Editing a minibinder against an HTH asnC-type domain-containing protein

The target, an HTH asnC-type domain-containing protein, has this sequence: MGEMDATDRQLVTLLQQDSRLPNAQLAEKLNISASACWRRVKALEQTGVIKRYAAIVEPKAMGLRFEAMVHVHLTRHDASALASFISAIQSRKEVTECFATTGQADYHLRVLCRDIEAYNAFLESFLFLHPAVNSATTNVILRQIKANAPITG

The starting design is a 65-residue minibinder: SEDEIEQDFKAQMAAAKGDLTADEVKQMLRNLTIKNYKKWSPKTKELRRELFKALVELLKRLEEQ

Predicted structure:
């Protein structure tokens, strides 16, 4: 993988702050031609440095008032049982993030639901019944102190 | 055993009616680890839901002060 130059790094910074900036404005801020800017942005997209463009939405504005981190220990299992668990997580809209980590728990899920009742239903219909799950613990998220900070090199 | 789980949930519900600090409620929530759920009676499942809801609501009130 080739190194990004300083212009590419500044492009990535600007786009993370406001991806709606027109190409002409980006080019002006970087002191390059519009065509060069367009080619650089296209290359960043094609190489996967820019993964995708999306709006960041406030969950409470969507009526989603309950958020938790769920810490899951898995049973001993074969590769197919693990794959089934991961596939099931990927299909659940309530799960906005999932990490496999070292440490005391095997998997950590960020879960977002309408309310406590919806969250309990999610647990009882999915996590608590999944054969790969040995145990689960809920840490209710009380406040989100920092999120979606720009990535800098 | 399930009987021990049920009695523990009842004891925690009783404690939640007393003078708990926010840190004590957080600790109780951290200790609610769910294992062997399929084997629980409907009564024990209901007690878990009630306890969890009560502790979360209590914590929100304590954090608002």
């Amino acid at each position: 993988m080739g190194e990004m130059d300083a212009t590419d790094r500044q492009l990535v910074t600007l786009l993370q702050q406001d991806s709606r900036l027109p190409n002409a404005q980006l080019a002006e801020k970087l002191n390059i031609s519009a065509s060069a800017c367009w080619r650089r942005v296209k290359a960043l997209e094609q190489t996967g440095v820019i993964k995708r463009y999306a709006a960041i939405v406030e969950p409470k504005a969507m009526g989603l008032r309950f958020e938790a981190m769920v810490h899951v220990h898995l049973t001993r299992h074969d590769a197919s049982a693990l794959a089934s668990f991961i596939s099931a997580i990927q299909s659940r809209k309530e799960v906005t993030e999932c990490f496999a980590t070292t440490g005391q728990a095997d998997y950590h899920l960020r879960v977002l639901c309408r309310d406590i009742e919806a969250y309990n239903a999610f647990l009882e219909s999915f996590l608590f019944l999944h054969p790969a799950v040995n145990s689960a613990t809920t840490n209710v998220i009380l406040r989100q102190i920092k999120a979606n900070a720009p990535i800098t090199g | 055993s399930e009987d021990e789980i049920e009695q523990d949930f009842k004891a925690q519900m009783a404690a939640a009616k007393g003078d708990l600090t926010a840190d004590e409620v957080k600790q109780m929530l951290r200790n609610l680890t769910i294992k062997n759920y399929k084997k629980w009676s409907p009564k024990t499942k209901e007690l878990r839901r009630e306890l969890f809801k009560a502790l979360v609501e209590l914590l929100k009130r304590l954090e608002e002060q």

The target site combines a helical stretch from Ile116 to Leu129, strand residues including Phe66 and Asn134 to Thr138, and a loop carrying Leu142 and Arg143. The binder meets it with its third helix and the loop before that helix. Every structure and binding outcome here is computed, and none was measured. Each mutant is compared with the working design, the best one so far.

The first mutant changes binder Lys45 to Phe, in helix 3, and underperforms in silico. The lysine only grazes target Glu124, yet the mutant cannot be placed reliably. An aromatic ring may suit this acidic neighborhood poorly, though so faint a contact explains little.

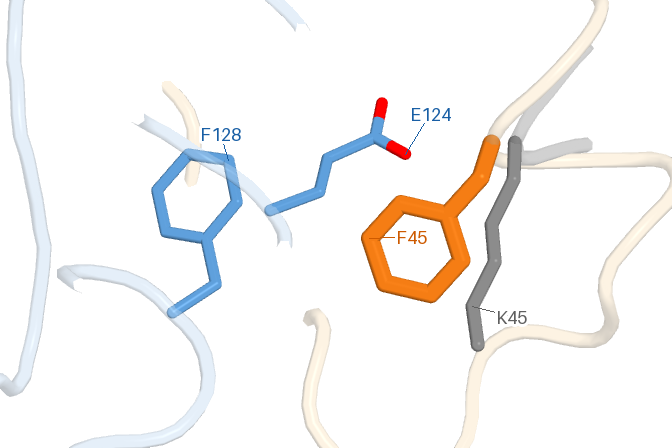
Lys45 to Phe near target Glu124 and Phe128, with the old side chain gray, the new one orange and target residues blue. Here and below, any dashes link polar atoms that lie close in one sampled model; a bond that most other predictions lack is treated as absent in the text.

Leu29 to Ile, in binder helix 2, leaves predicted binding about the same and is not kept. Leucine brushes target Thr137 and Thr138, and its isomer brushes only Thr138. Farther away, binder Glu63 gains contact with target Leu142, to no evident benefit.

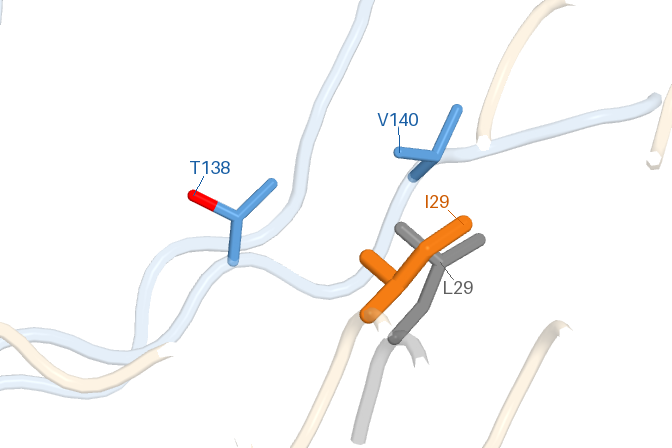
Leu29 to Ile near target Thr138 and Val140.

Changing Arg48 to Lys in helix 3 gives a poorer predicted binder. The arginine hydrogen-bonds to target Asn120, forms a salt bridge with Glu124 and lies against Phe128. Lysine keeps the charge but yields no dependable pose, suggesting that arginine's flat, hydrogen-bonding guanidinium group matters.

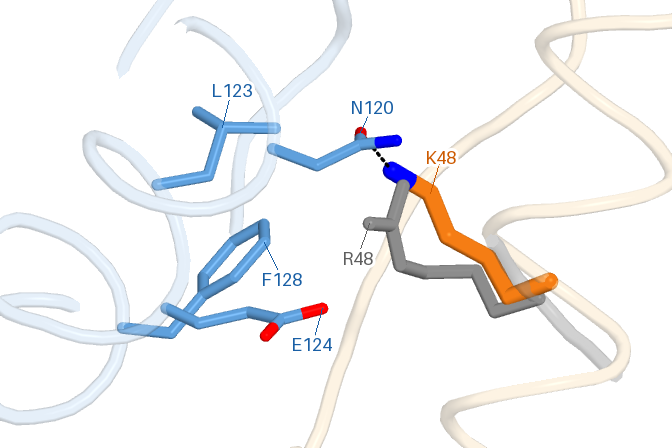
Arg48 to Lys with target Asn120, Glu124 and Phe128.

Phe52 to His, a turn along the helix, is disfavored by the calculation. The phenylalanine nestles among target Phe66, Ile116, Tyr119, Thr138 and Val140. With histidine the complex becomes uncertain, probably because a smaller, polar ring suits this largely hydrophobic patch poorly.

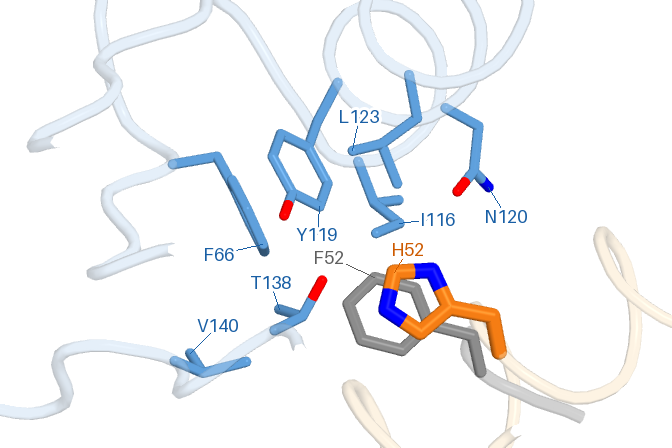
Phe52 to His among target Phe66, Ile116, Tyr119, Thr138 and Val140.

Leu59 to Ala, late in helix 3, is predicted to boost binding and enters the working design. Both side chains touch target Leu142. Binder Val56 now reaches Val140, and Glu63 meets Leu142 and forms a salt bridge with Arg143, although binder Tyr37 loses Leu129. The smaller residue may let this end of the helix settle against the target.

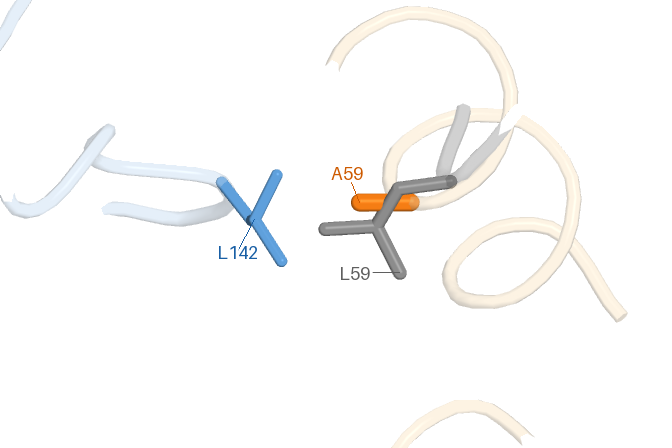
Leu59 to Ala beside target Leu142.

With Arg49 to Ser, also in helix 3, the mutant underperforms in silico. Arginine rests against target Asn120 and pairs with Glu124, whereas serine offers only a hydrogen bond to Asn120. Binder Arg48 also loses its salt bridge to Glu124, and Thr33 its hydrogen bond to Thr137, so the cost may come from this wider loosening.

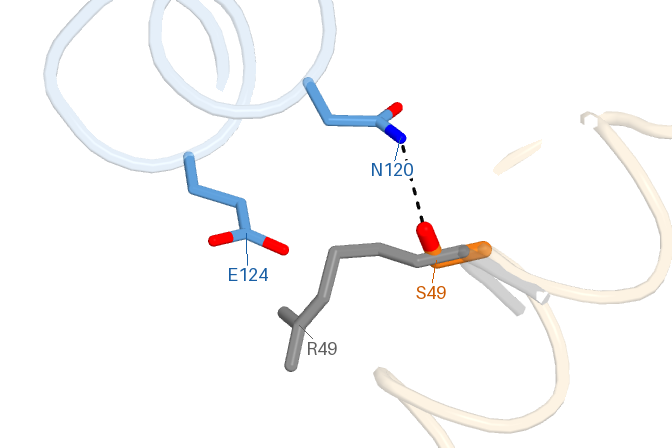
Arg49 to Ser with target Asn120 and Glu124.

In the binder loop, Thr33 to Asp is predicted to diminish binding. Threonine hydrogen-bonds to target Thr137, while aspartate finds no lasting partner. The backbone hydrogen bond from binder Ile34 to target Ala136 disappears too, as does the Arg48 salt bridge. Threonine seems to help align the loop with the target strand.

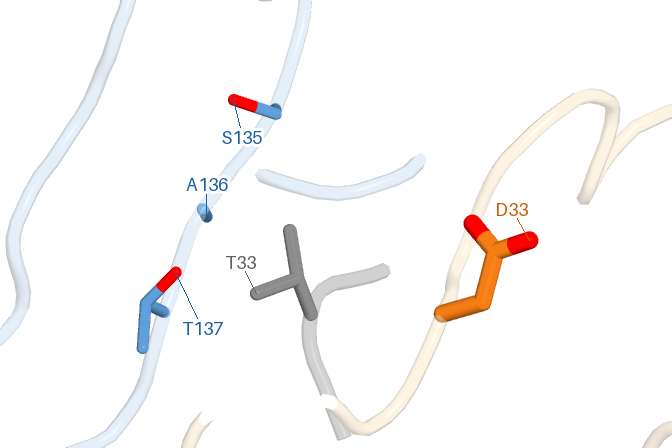
Thr33 to Asp near target Ser135, Ala136 and Thr137.

Lys35 to Glu, in the same loop, makes a far poorer predicted binder. Lysine leans on target Ser135, and reversing its charge leaves no trustworthy pose. Repulsion from a site that already carries acidic residues is possible, but the lysine has no salt bridge to support that reading.

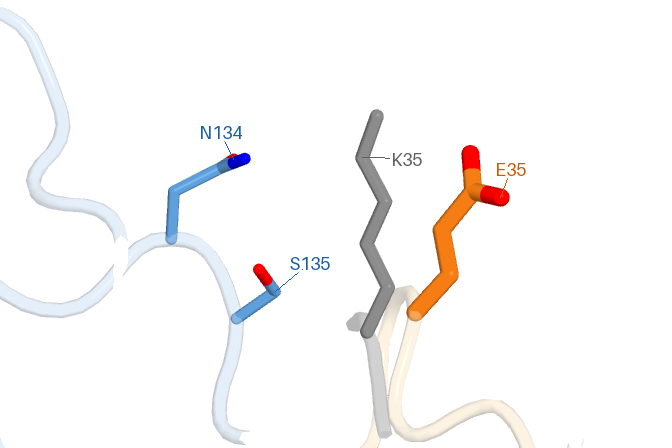
Lys35 to Glu near target Asn134 and Ser135.

Lys35 to Asn is also disfavored by the calculation, though less severely. Asparagine still touches target Ser135, so the contacts do not explain the drop. Together, the substitutions suggest that lysine's length or positive charge helps here.

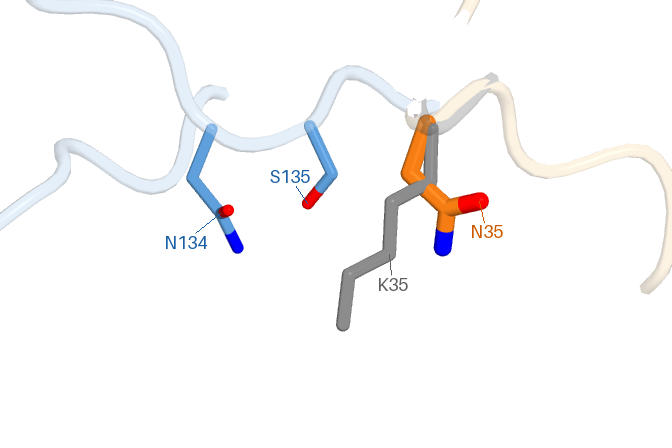
Lys35 to Asn near target Asn134 and Ser135.

The mutant with Lys53 to Phe, in helix 3, outperforms the working design in silico and replaces it. Lysine touches target Ile116 and forms a salt bridge with Glu117, while the ring spreads over Ile116, Glu117 and Asn120. Binder Tyr37 regains Leu129, but Arg49 lets go of Glu124 and Phe52 of Phe66. Broader packing apparently outweighs the lost charge pairs.

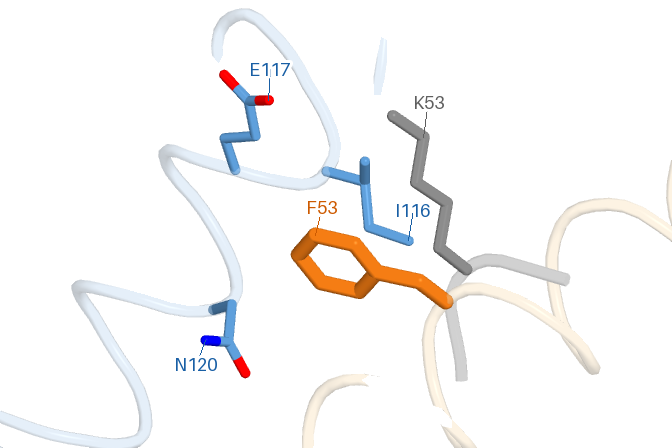
Lys53 to Phe with target Ile116, Glu117 and Asn120.

Back in the loop, Tyr37 to Arg is strongly disfavored by the calculation. Tyrosine hydrogen-bonds to target Glu124 and presses against Phe128 and Leu129. Arginine could in principle pair with the glutamate, but no convincing complex emerges. The aromatic ring is probably needed to cover the hydrophobic residues.

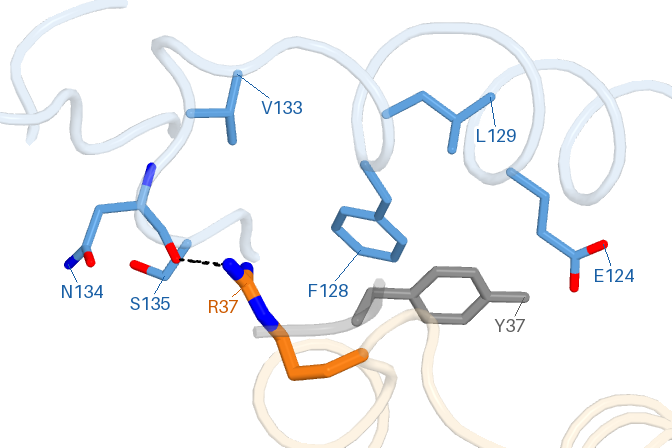
Tyr37 to Arg with target Glu124, Phe128 and Leu129.

Leu32 to Arg, another loop edit, yields a poorer predicted binder. Leucine skims target Ala136 and Thr137, and arginine skims these and Thr138. Binder Tyr37 stops packing against Glu124, but the marginal contacts at position 32 give no clear cause.

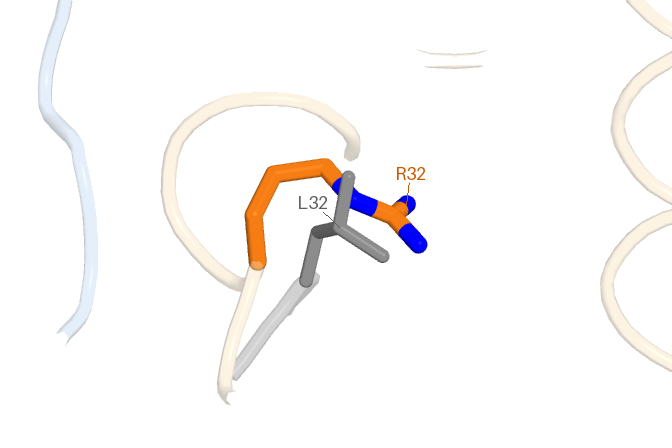
Leu32 to Arg, with no target residue close enough to be drawn.

Leu32 to Gln makes no appreciable difference in silico, and leucine stays. Glutamine grazes the same target residues as arginine did. The position evidently tolerates polarity, so arginine's charge or size is the likelier problem.

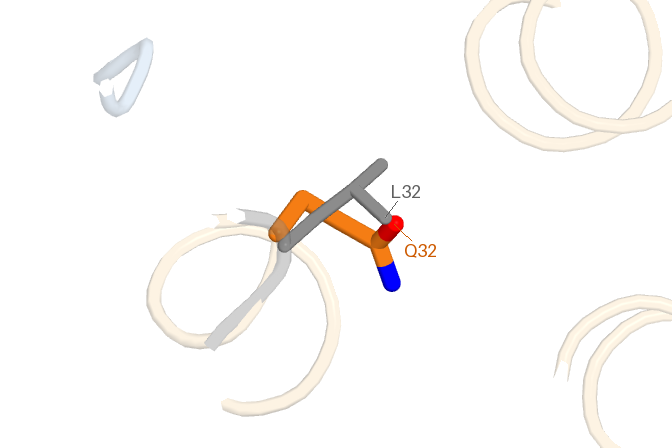
Leu32 to Gln, with no target residue close enough to be drawn.

Next door, Thr33 to Val is predicted to diminish binding sharply. Valine has nearly threonine's shape but lacks a hydroxyl to bond with target Thr137, and the pose becomes unreliable. Since aspartate also fares poorly, the position appears to need a small, neutral hydrogen-bonding group.

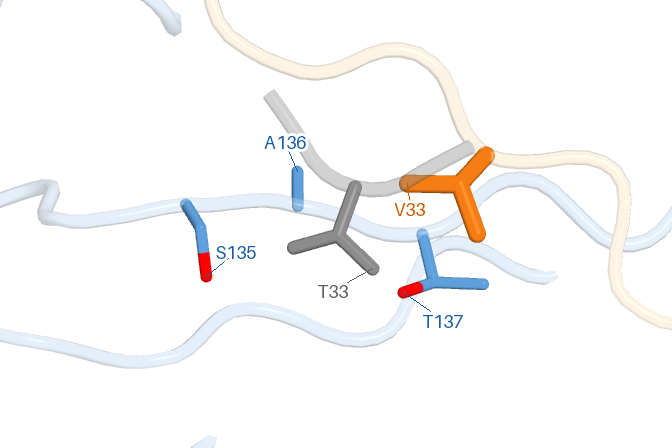
Thr33 to Val near target Ser135, Ala136 and Thr137.

Arg48 to Ser, in helix 3, underperforms by a wide margin in silico. Serine is uncharged and presumably too short to span target Asn120, Glu124 and Phe128 as arginine does, and no reliable placement results. Alongside the lysine mutant, this points to a need for arginine's reach and head group together.

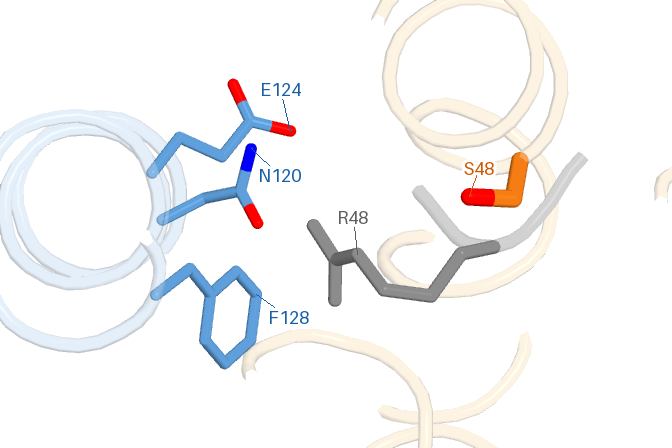
Arg48 to Ser, laid onto the earlier design's pose, with target Asn120, Glu124 and Phe128.

Lys60 to Leu, late in helix 3, is favored by the calculation and carried forward. Lysine rests on target Phe66, whereas leucine only brushes Leu142. Removing a charge beside hydrophobic residues may help, as may leucine's preference for helices, but the contacts do not account for the gain.

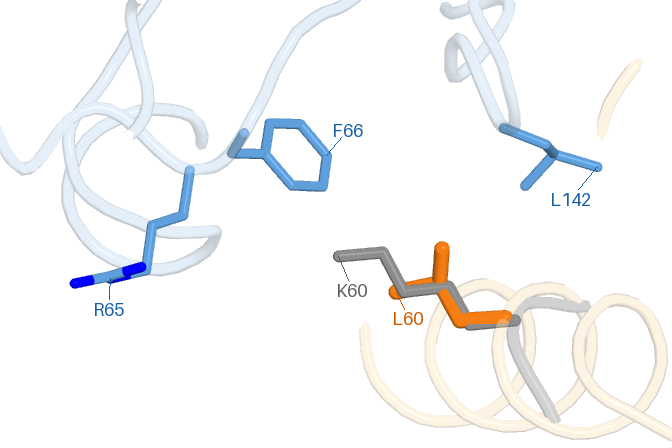
Lys60 to Leu near target Arg65, Phe66 and Leu142.

The best design overall combines Leu59 to Ala, Lys53 to Phe and Lys60 to Leu. It is a far better predicted binder than the start, with a confidently modelled interface: SEDEIEQDFKAQMAAAKGDLTADEVKQMLRNLTIKNYKKWSPKTKELRRELFFALVELALRLEEQ

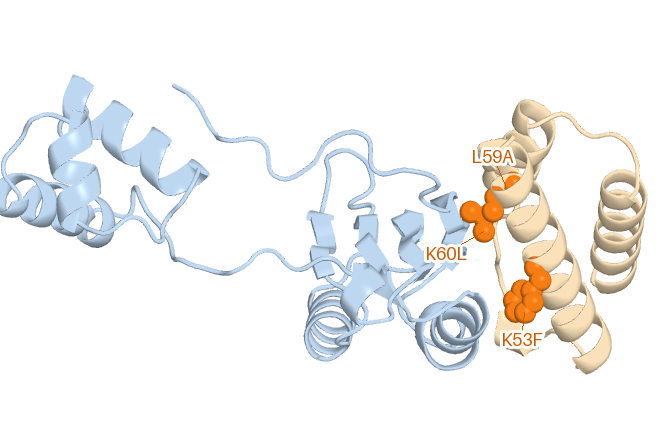
The final complex, with the target pale blue, the binder pale orange and side chains that differ from the start as orange spheres.

Against this target, the predictions favor a binder loop with threonine at 33 to hydrogen-bond to target Thr137, the backbone of 34 paired with Ala136, and lysine at 35 beside Asn134 and Ser135. Tyrosine at 37 and arginine at 48 both engage target Glu124 and Phe128, each combining polar bonding with a flat packing surface.

Along binder helix 3, they favor phenylalanines at 52 and 53 around target Ile116, with Val56 against Phe66, Ile116 and Val140. Near the helix end they prefer a small alanine at 59 and leucine at 60, with Glu63 pairing with target Arg143. Binder positions 29 and 32 are peripheral and accept isoleucine and glutamine, respectively.

The predictions disfavor acidic residues at binder positions 33 and 35, arginine at 32 or 37, phenylalanine at 45 and serine at 48 or 49. They also warn against look-alikes at the central contacts: valine for Thr33, lysine for Arg48 and histidine for Phe52 each keep a shape or a charge, yet all are predicted to diminish binding.